Sequence changes in a minibinder against AhpD

The target was the alkyl hydroperoxide reductase AhpD from Sediminivirga luteola.

Target sequence: MSERLRIDRLHEGPFRALNALLREVRRSTREAGLDRAVAELLCLRVSQLNGCGACIRVHTGFALRAGVSQDRLDLLAGWREARTFSAQERAALEIAEATVLAVPAGEAAGVPGVGLDEESYARLSGLFTEAQFSALLWNAVLISAYNRMTLFSGRE

Starting design, a 93-residue minibinder: QELSESDEFFRELRRRIKASFFSYLREKNGESVAKYYESLFGDDSEEGEELKNLLRKIAKADDEDERDEYFDKFLDLAEEFDYFGIYIFFLNR

Predicted starting complex, target first:
């Protein structure tokens, strides 16, 4: 097995700061009153889309602990067709896909983005308080960072 | 009484995390492993200091049952203190 550079080992300070940020984001999510299942489904979907197996293991566990049934987890990749997800859960899954699959700014001339047009943004943000919507976006950004570090290391 | 899928999943997750940590102990030595994992925590919280103290106990313990007990306690406290990012990190040691 080839050894990959461990940026978290070489630069422990940045990794320590990332972990502290996770604590702050989780606290902000909790204080906003965001349903834990909604937040964990977003994190799990982000991890699936980035292809991080280790992160999928962790977030599957957190989603289960948050009350997401195994049946709903089995249906997650087909969430658009599934009827078992609430409006807020579906919105979180759509946000997860938008943040990971965002289109480069060239198509929207000078507007780098999360991949949401104005109508979608208004609809999705309207399902949450400002604090809740902000927390969802912070979770998507932060979990993507963990996903990418993990994938670069060559781990599963 | 419902044996939750969550409990079964977390038991396996914890087993994998332990295997990863103890593999690193065999590869290195207790002092190096403890120092590495301690660097993941800040210096200015009582919660972080308690977790670092447990890592030192785990690294110094000669008894496998004692190590397992301390490691389970470490994971319990890490969850209680919102240090969940370390689950991802420990799996990827």

All structures and binding effects reported here were predicted by computation, and none was measured in a laboratory.

(1) The Y36->M variant was set against the starting design, and its predicted binding was indistinguishable. In binder helix 2, Y36 had hydrogen-bonded to target R6 and D8 and rested against R9, whereas methionine kept no lasting contact. Binder F89 newly reached target R6 and R9, which may have compensated. The starting sequence remained the working design.

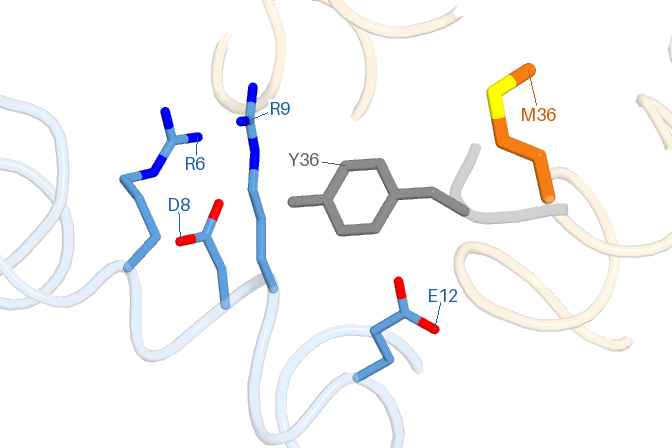
Y36->M near target R6, D8, R9 and E12, with the old side chain gray, the new one orange and target residues blue. In every panel, a dashed line is a polar contact in that particular model; the discussion ignores those that don't recur across predictions.

(2) With N92->Q in the sequence, predicted affinity was essentially unchanged. Near the binder's C-terminus, N92 had made backbone hydrogen bonds with target R6 and R155 and lain against T150 and R155. The longer glutamine exchanged these for a hydrogen bond to T150, apparently an even trade. The change was not kept.

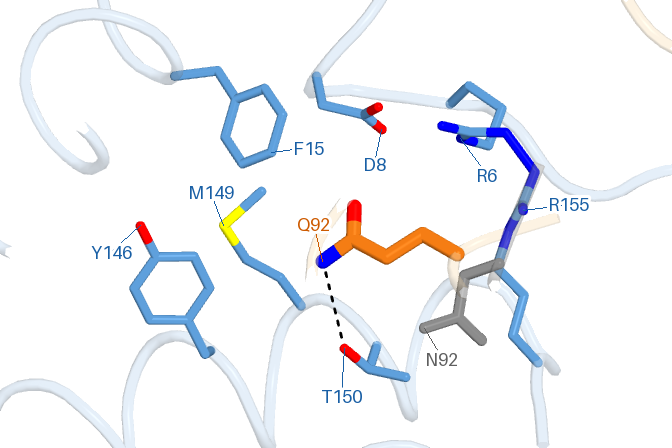
N92->Q near target R6, T150 and R155.

(3) When D82->N was assessed, the binder was predicted to underperform the working design by a wide margin. D82, in the loop before binder helix 5, had formed a salt bridge with target R30, and the variant could not be placed reliably on the target. Asparagine is similar in size but neutral, so the negative charge was probably what mattered. D82 was retained.

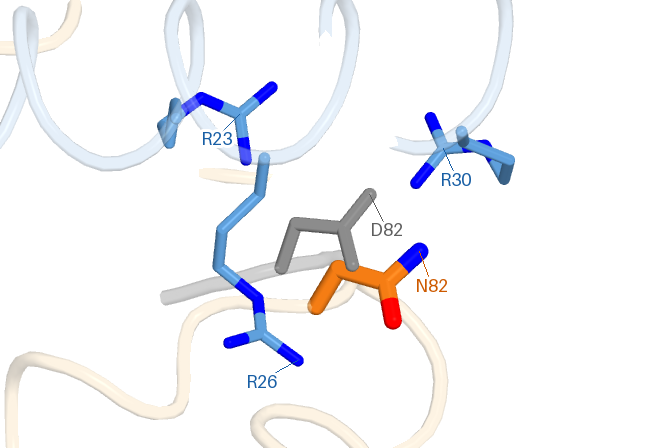
D82->N near target R23, R26 and R30, with the variant overlaid on the earlier pose.

(4) The R16->N variant was compared with the working design, and its modelled binding was far inferior. R16 of binder helix 1 had lain against target R57 despite their like charges. Asparagine removed that repulsion, yet no dependable binding arrangement emerged. Its shorter reach or weaker helix propensity may have been responsible, and the change was discarded.

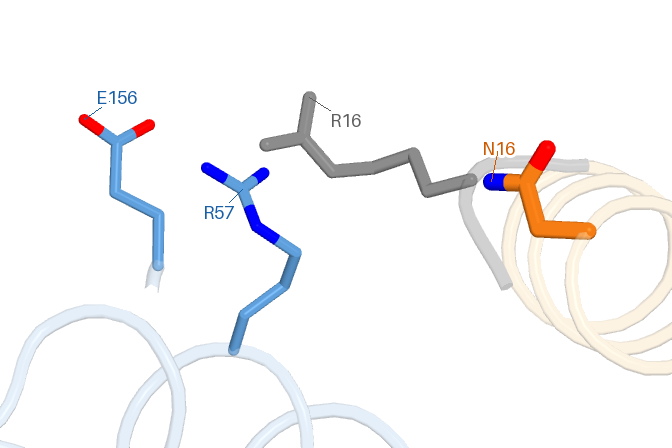
R16->N near target R57 and E156.

(5) Once L40->I, F81->M and Y87->E were introduced, computed affinity was much lower. Binder L40 in helix 2 had touched target F15, the backbone of F81 in helix 4 had hydrogen-bonded to target R23, and Y87 in helix 5 had no persistent partner. The variant's position on the target was uncertain, and no individual change could be blamed. All were dropped.

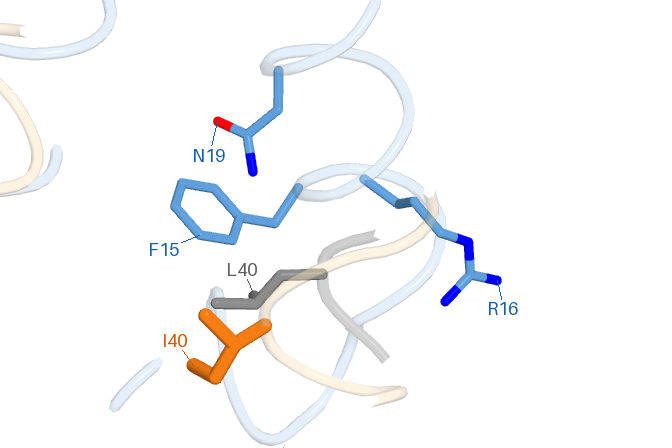
L40->I near target F15, R16 and N19, with the variant superimposed on the earlier pose.

(6) With R16->E, Y36->W and F89->Y assessed together, the binder was predicted to outperform the working design. Glutamate turned the like-charge pairing with target R57 into a salt bridge. In helix 5, Y89 preserved the phenylalanine's contacts with target D8 and F15 and added hydrogen bonds to R9 and, through the backbone, R6. W36 lost the contacts that Y36 had made. Charge complementarity and the added hydroxyl were plausible contributors, although neither was isolated. This variant became the working design.

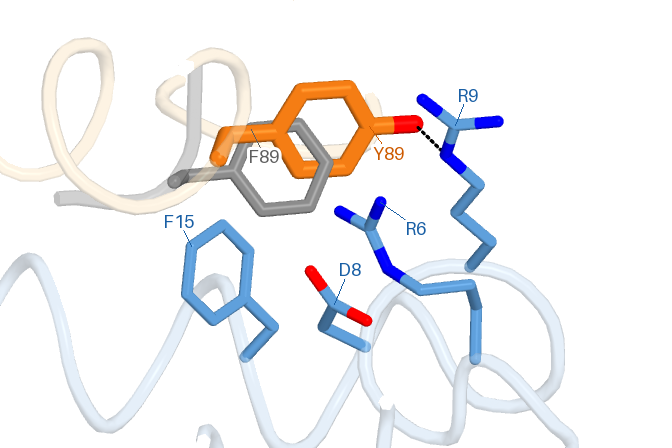
F89->Y near target R6, D8, R9 and F15.

(7) The variant carrying L13->K, L40->M and Y83->F was set against the working design, and its predicted binding was far poorer. Binder L13 had rested against target R57, L40 against E12 and F15, and Y83 against R23. No credible complex was obtained. A lysine beside target R57 could have restored repulsion, but the other changes may also have contributed. None was adopted.

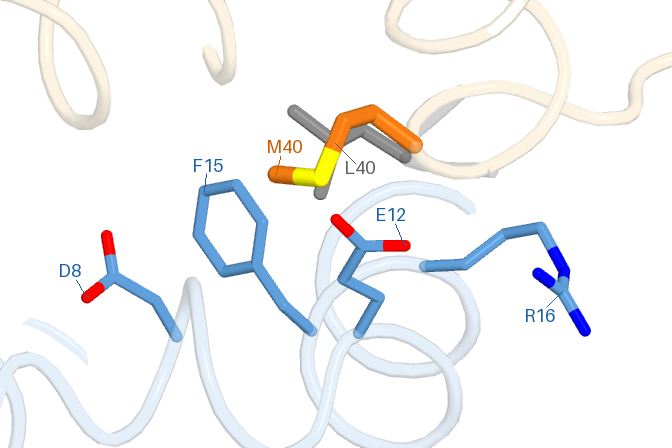
L40->M near target E12, F15 and R16, with the variant placed on the earlier pose.

(8) With N92->S in place, expected affinity was about the same. N92 had made a backbone hydrogen bond to target R6 and touched T150, while the smaller serine only grazed R6, T150 and R155. Together with the glutamine variant, this suggested little dependence on the exact polar side chain here. N92 stayed.

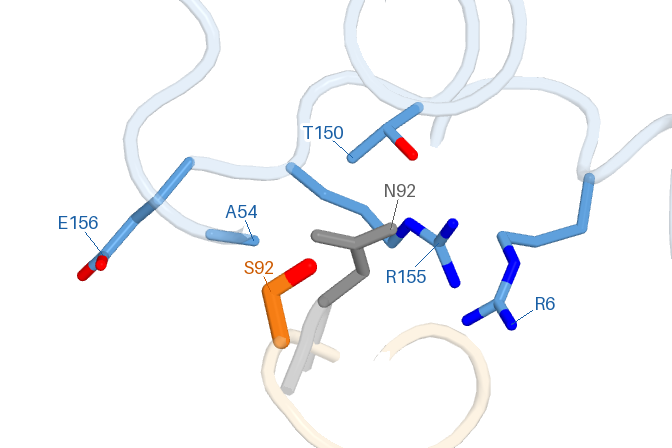
N92->S near target R6, T150 and R155.

(9) On assessment of F10->W, the binder was predicted to perform like the working design. In helix 1, tryptophan covered the same target residues as phenylalanine, namely G61, F62 and R65. Binder F84 meanwhile shifted from target R26 toward V58, H59 and Y146. The site seemed to accommodate a larger ring without rewarding it, and F10 was retained.

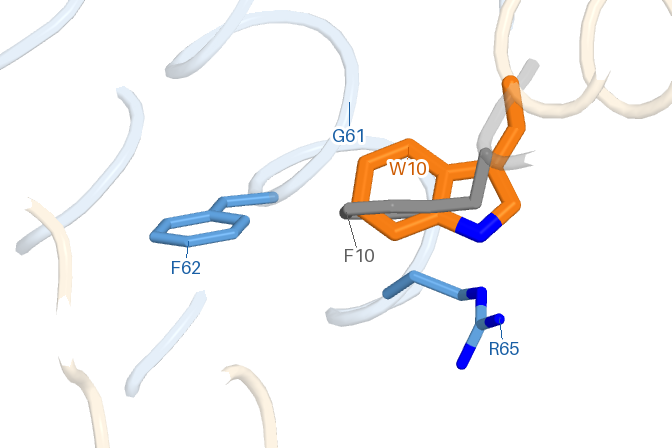
F10->W near target G61, F62 and R65.

(10) The variant combining S6->T, F10->N and Y89->I showed inferior modelled binding to that of the working design. Binder T6 still met target L64 but no longer R65, and N10 only brushed the surface that F10 had covered. I89 kept target F15 but lost R6, D8 and R9. Removing the aromatic rings was a likely cost, though the effects could not be separated. The changes were rejected.

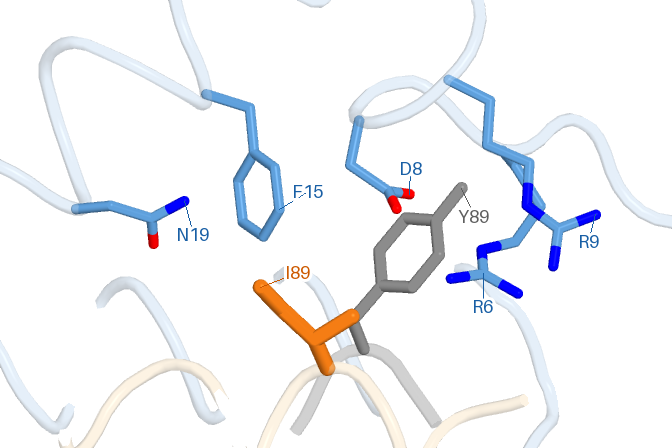
Y89->I near target R6, D8, R9 and F15.

(11) Once Y24->D was in the sequence, predicted affinity was lower. Y24 of binder helix 1 had leaned on target R9, which the short aspartate scarcely reached despite its opposite charge. Binder helix 2 also lost contacts with target E12 and N19. The ring may have supported that helix as well as contacting the arginine, and Y24 was kept.

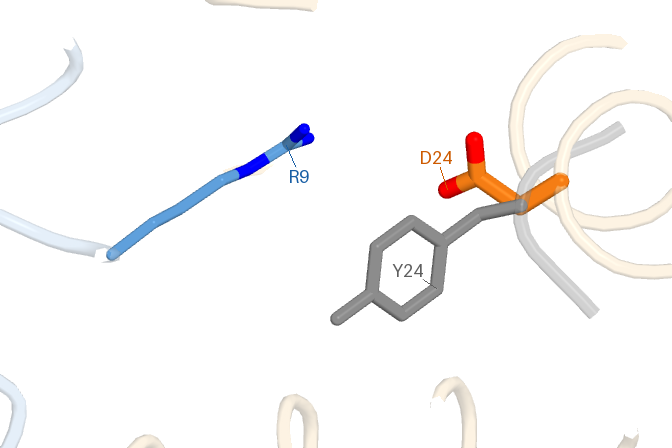
Y24->D near target R9.

(12) When E16->Y, L40->I and F84->Y were assessed, the binder was predicted to underperform the working design. Tyrosine at binder position 16 forfeited the salt bridge to target R57 and found no stable replacement. I40 held target F15 and N19 but lost E12, while Y84 in helix 5 held R26 and F62 but lost L22. Any of these losses could have mattered, and the working design was unchanged.

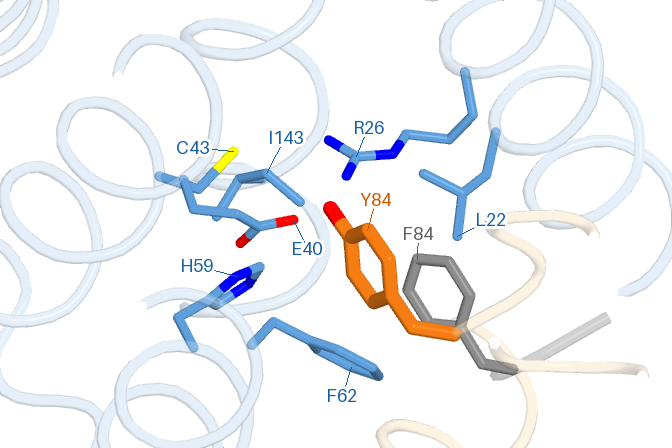
F84->Y near target L22, R26, H59 and F62.

(13) The E27->D variant was set against the working design, and its computed binding was superior. Neither residue at this binder loop position made steady contact with the target. Elsewhere, binder F41 and D43 engaged target R23 and F84 reached C55, while D82 lost its contacts with R23 and R26. The contacts did not clearly explain the gain, which may have arisen indirectly through the loop. D27 was carried forward.

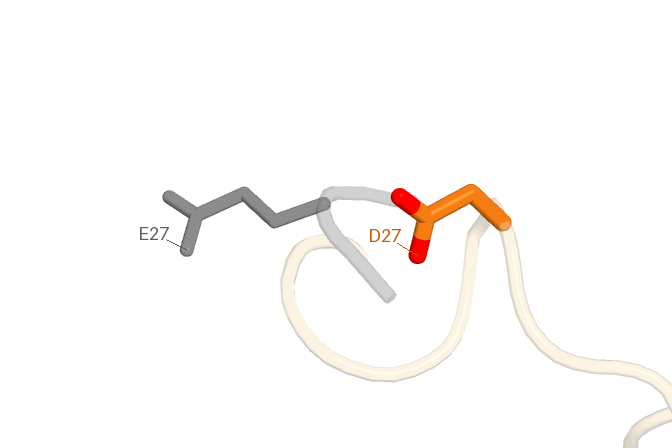
E27->D, with the old binder overlaid on the new pose and no target residue close enough to draw.

(14) With F9->M, F41->L and Y87->F present, modelled affinity was much lower. F9 of binder helix 1 had spanned target R57, T60, G61 and L64, whereas methionine met only T60. L41 in helix 2 retained target N19 but lost F15 and R23, and F87 hardly reached V58, which Y87 had contacted. Coverage thus shrank at each changed site, and the variant was discarded.

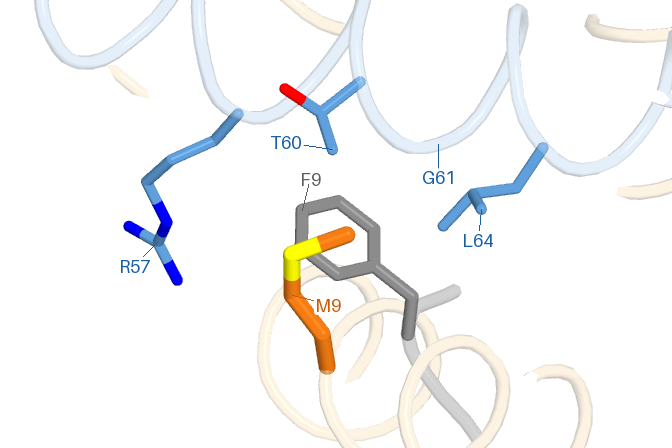
F9->M near target R57, T60, G61 and L64.

(15) When F41->L was assessed alone, the binder was predicted to fall far short of the working design. F41 had lain against target F15 and N19 and made a backbone hydrogen bond to R23, but leucine only skimmed R23. Neighboring binder S39 and L40 also lost contacts with target E12 and N19, suggesting that the ring helped seat this end of helix 2. This change was sufficient for a large loss, although the other changes in variant 14 were not thereby shown to be harmless. F41 stayed.

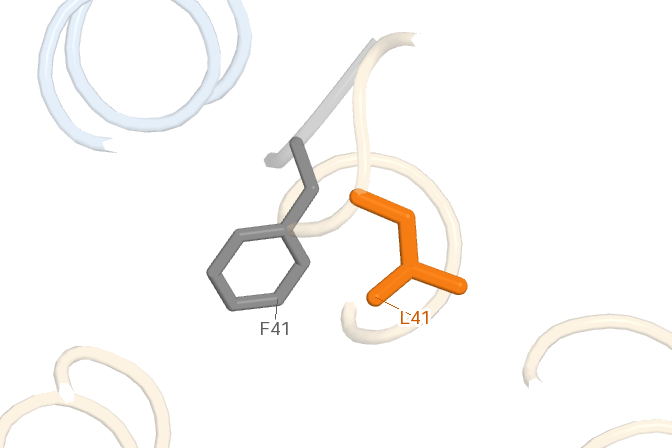
F41->L, with the old binder superimposed on the new pose and no target residue near enough to show.

(16) The S6->A variant was compared with the working design, and its predicted binding was superior. Binder S6 had touched target L64, and alanine reached both L64 and R65. Binder D82 regained its salt bridge to target R26 and L40 returned to F15, although contacts with E12 were lost. A small, nonpolar, helix-favoring side chain may have suited both the start of helix 1 and the facing leucine. A6 entered the working design.

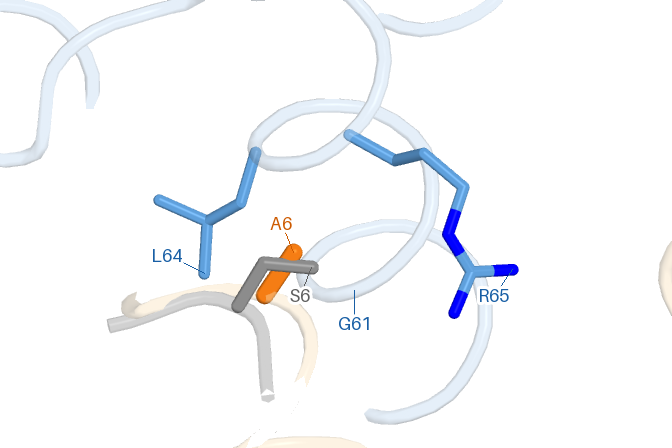
S6->A near target G61, L64 and R65.

(17) Once E2->Y, W36->F and F84->A were introduced, expected affinity was lower. Binder positions 2 and 36 had no lasting target contact before or after. F84 had nestled among target L22, R26, V58, H59 and F62, of which alanine touched only F62. The vacated space was the likeliest cause, although it was not tested alone. These changes were not kept.

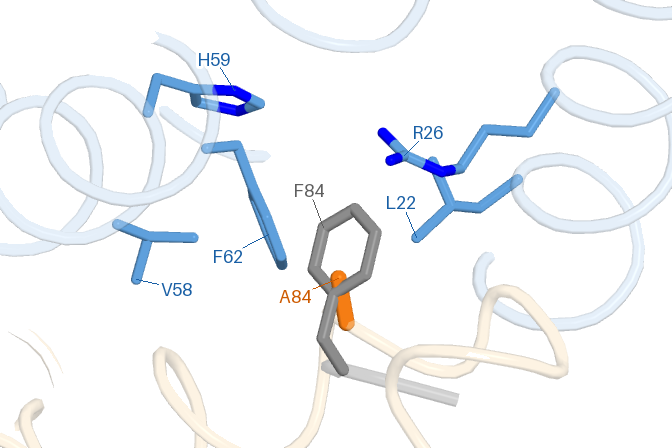
F84->A near target L22, R26, V58, H59 and F62.

The best design overall was variant 16, which carried S6->A, R16->E, E27->D, Y36->W and F89->Y. It was predicted to bind far better than the starting design, and its interface was modelled with confidence.

Final sequence: QELSEADEFFRELRREIKASFFSYLRDKNGESVAKWYESLFGDDSEEGEELKNLLRKIAKADDEDERDEYFDKFLDLAEEFDYFGIYIYFLNR

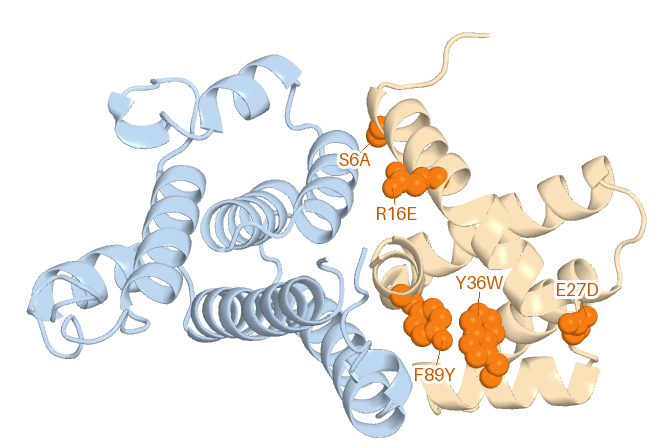
The final complex, with the target pale blue, the binder pale orange and side chains differing from the start as orange spheres.

Overall, the predictions favored acidic binder residues facing the target's arginines. Binder D82 paired with target R26 and R30, E16 with R57, D43 with R23, and E79 with R65. Of these, only the charge at position 82 was removed in isolation, at a large predicted cost. An acid did not help everywhere, as aspartate proved a poorer choice than tyrosine at binder position 24.

The predictions also favored aromatic side chains against the target's helices, most clearly binder F41 near target N19. Evidence from combined changes supported binder F9 and F10 along target R57 to R65, F84 between L22 and F62, and Y89 beside R9 and F15. Alanine was preferred to serine at binder position 6, and aspartate to glutamate at position 27, the latter for unclear reasons. Binder positions 36 and 92 tolerated the single changes tried, and position 10 accepted tryptophan. The changes to avoid, on these predictions, were neutralizing binder D82, placing asparagine at position 16, and trading interface rings for smaller or nonaromatic side chains, especially at position 41.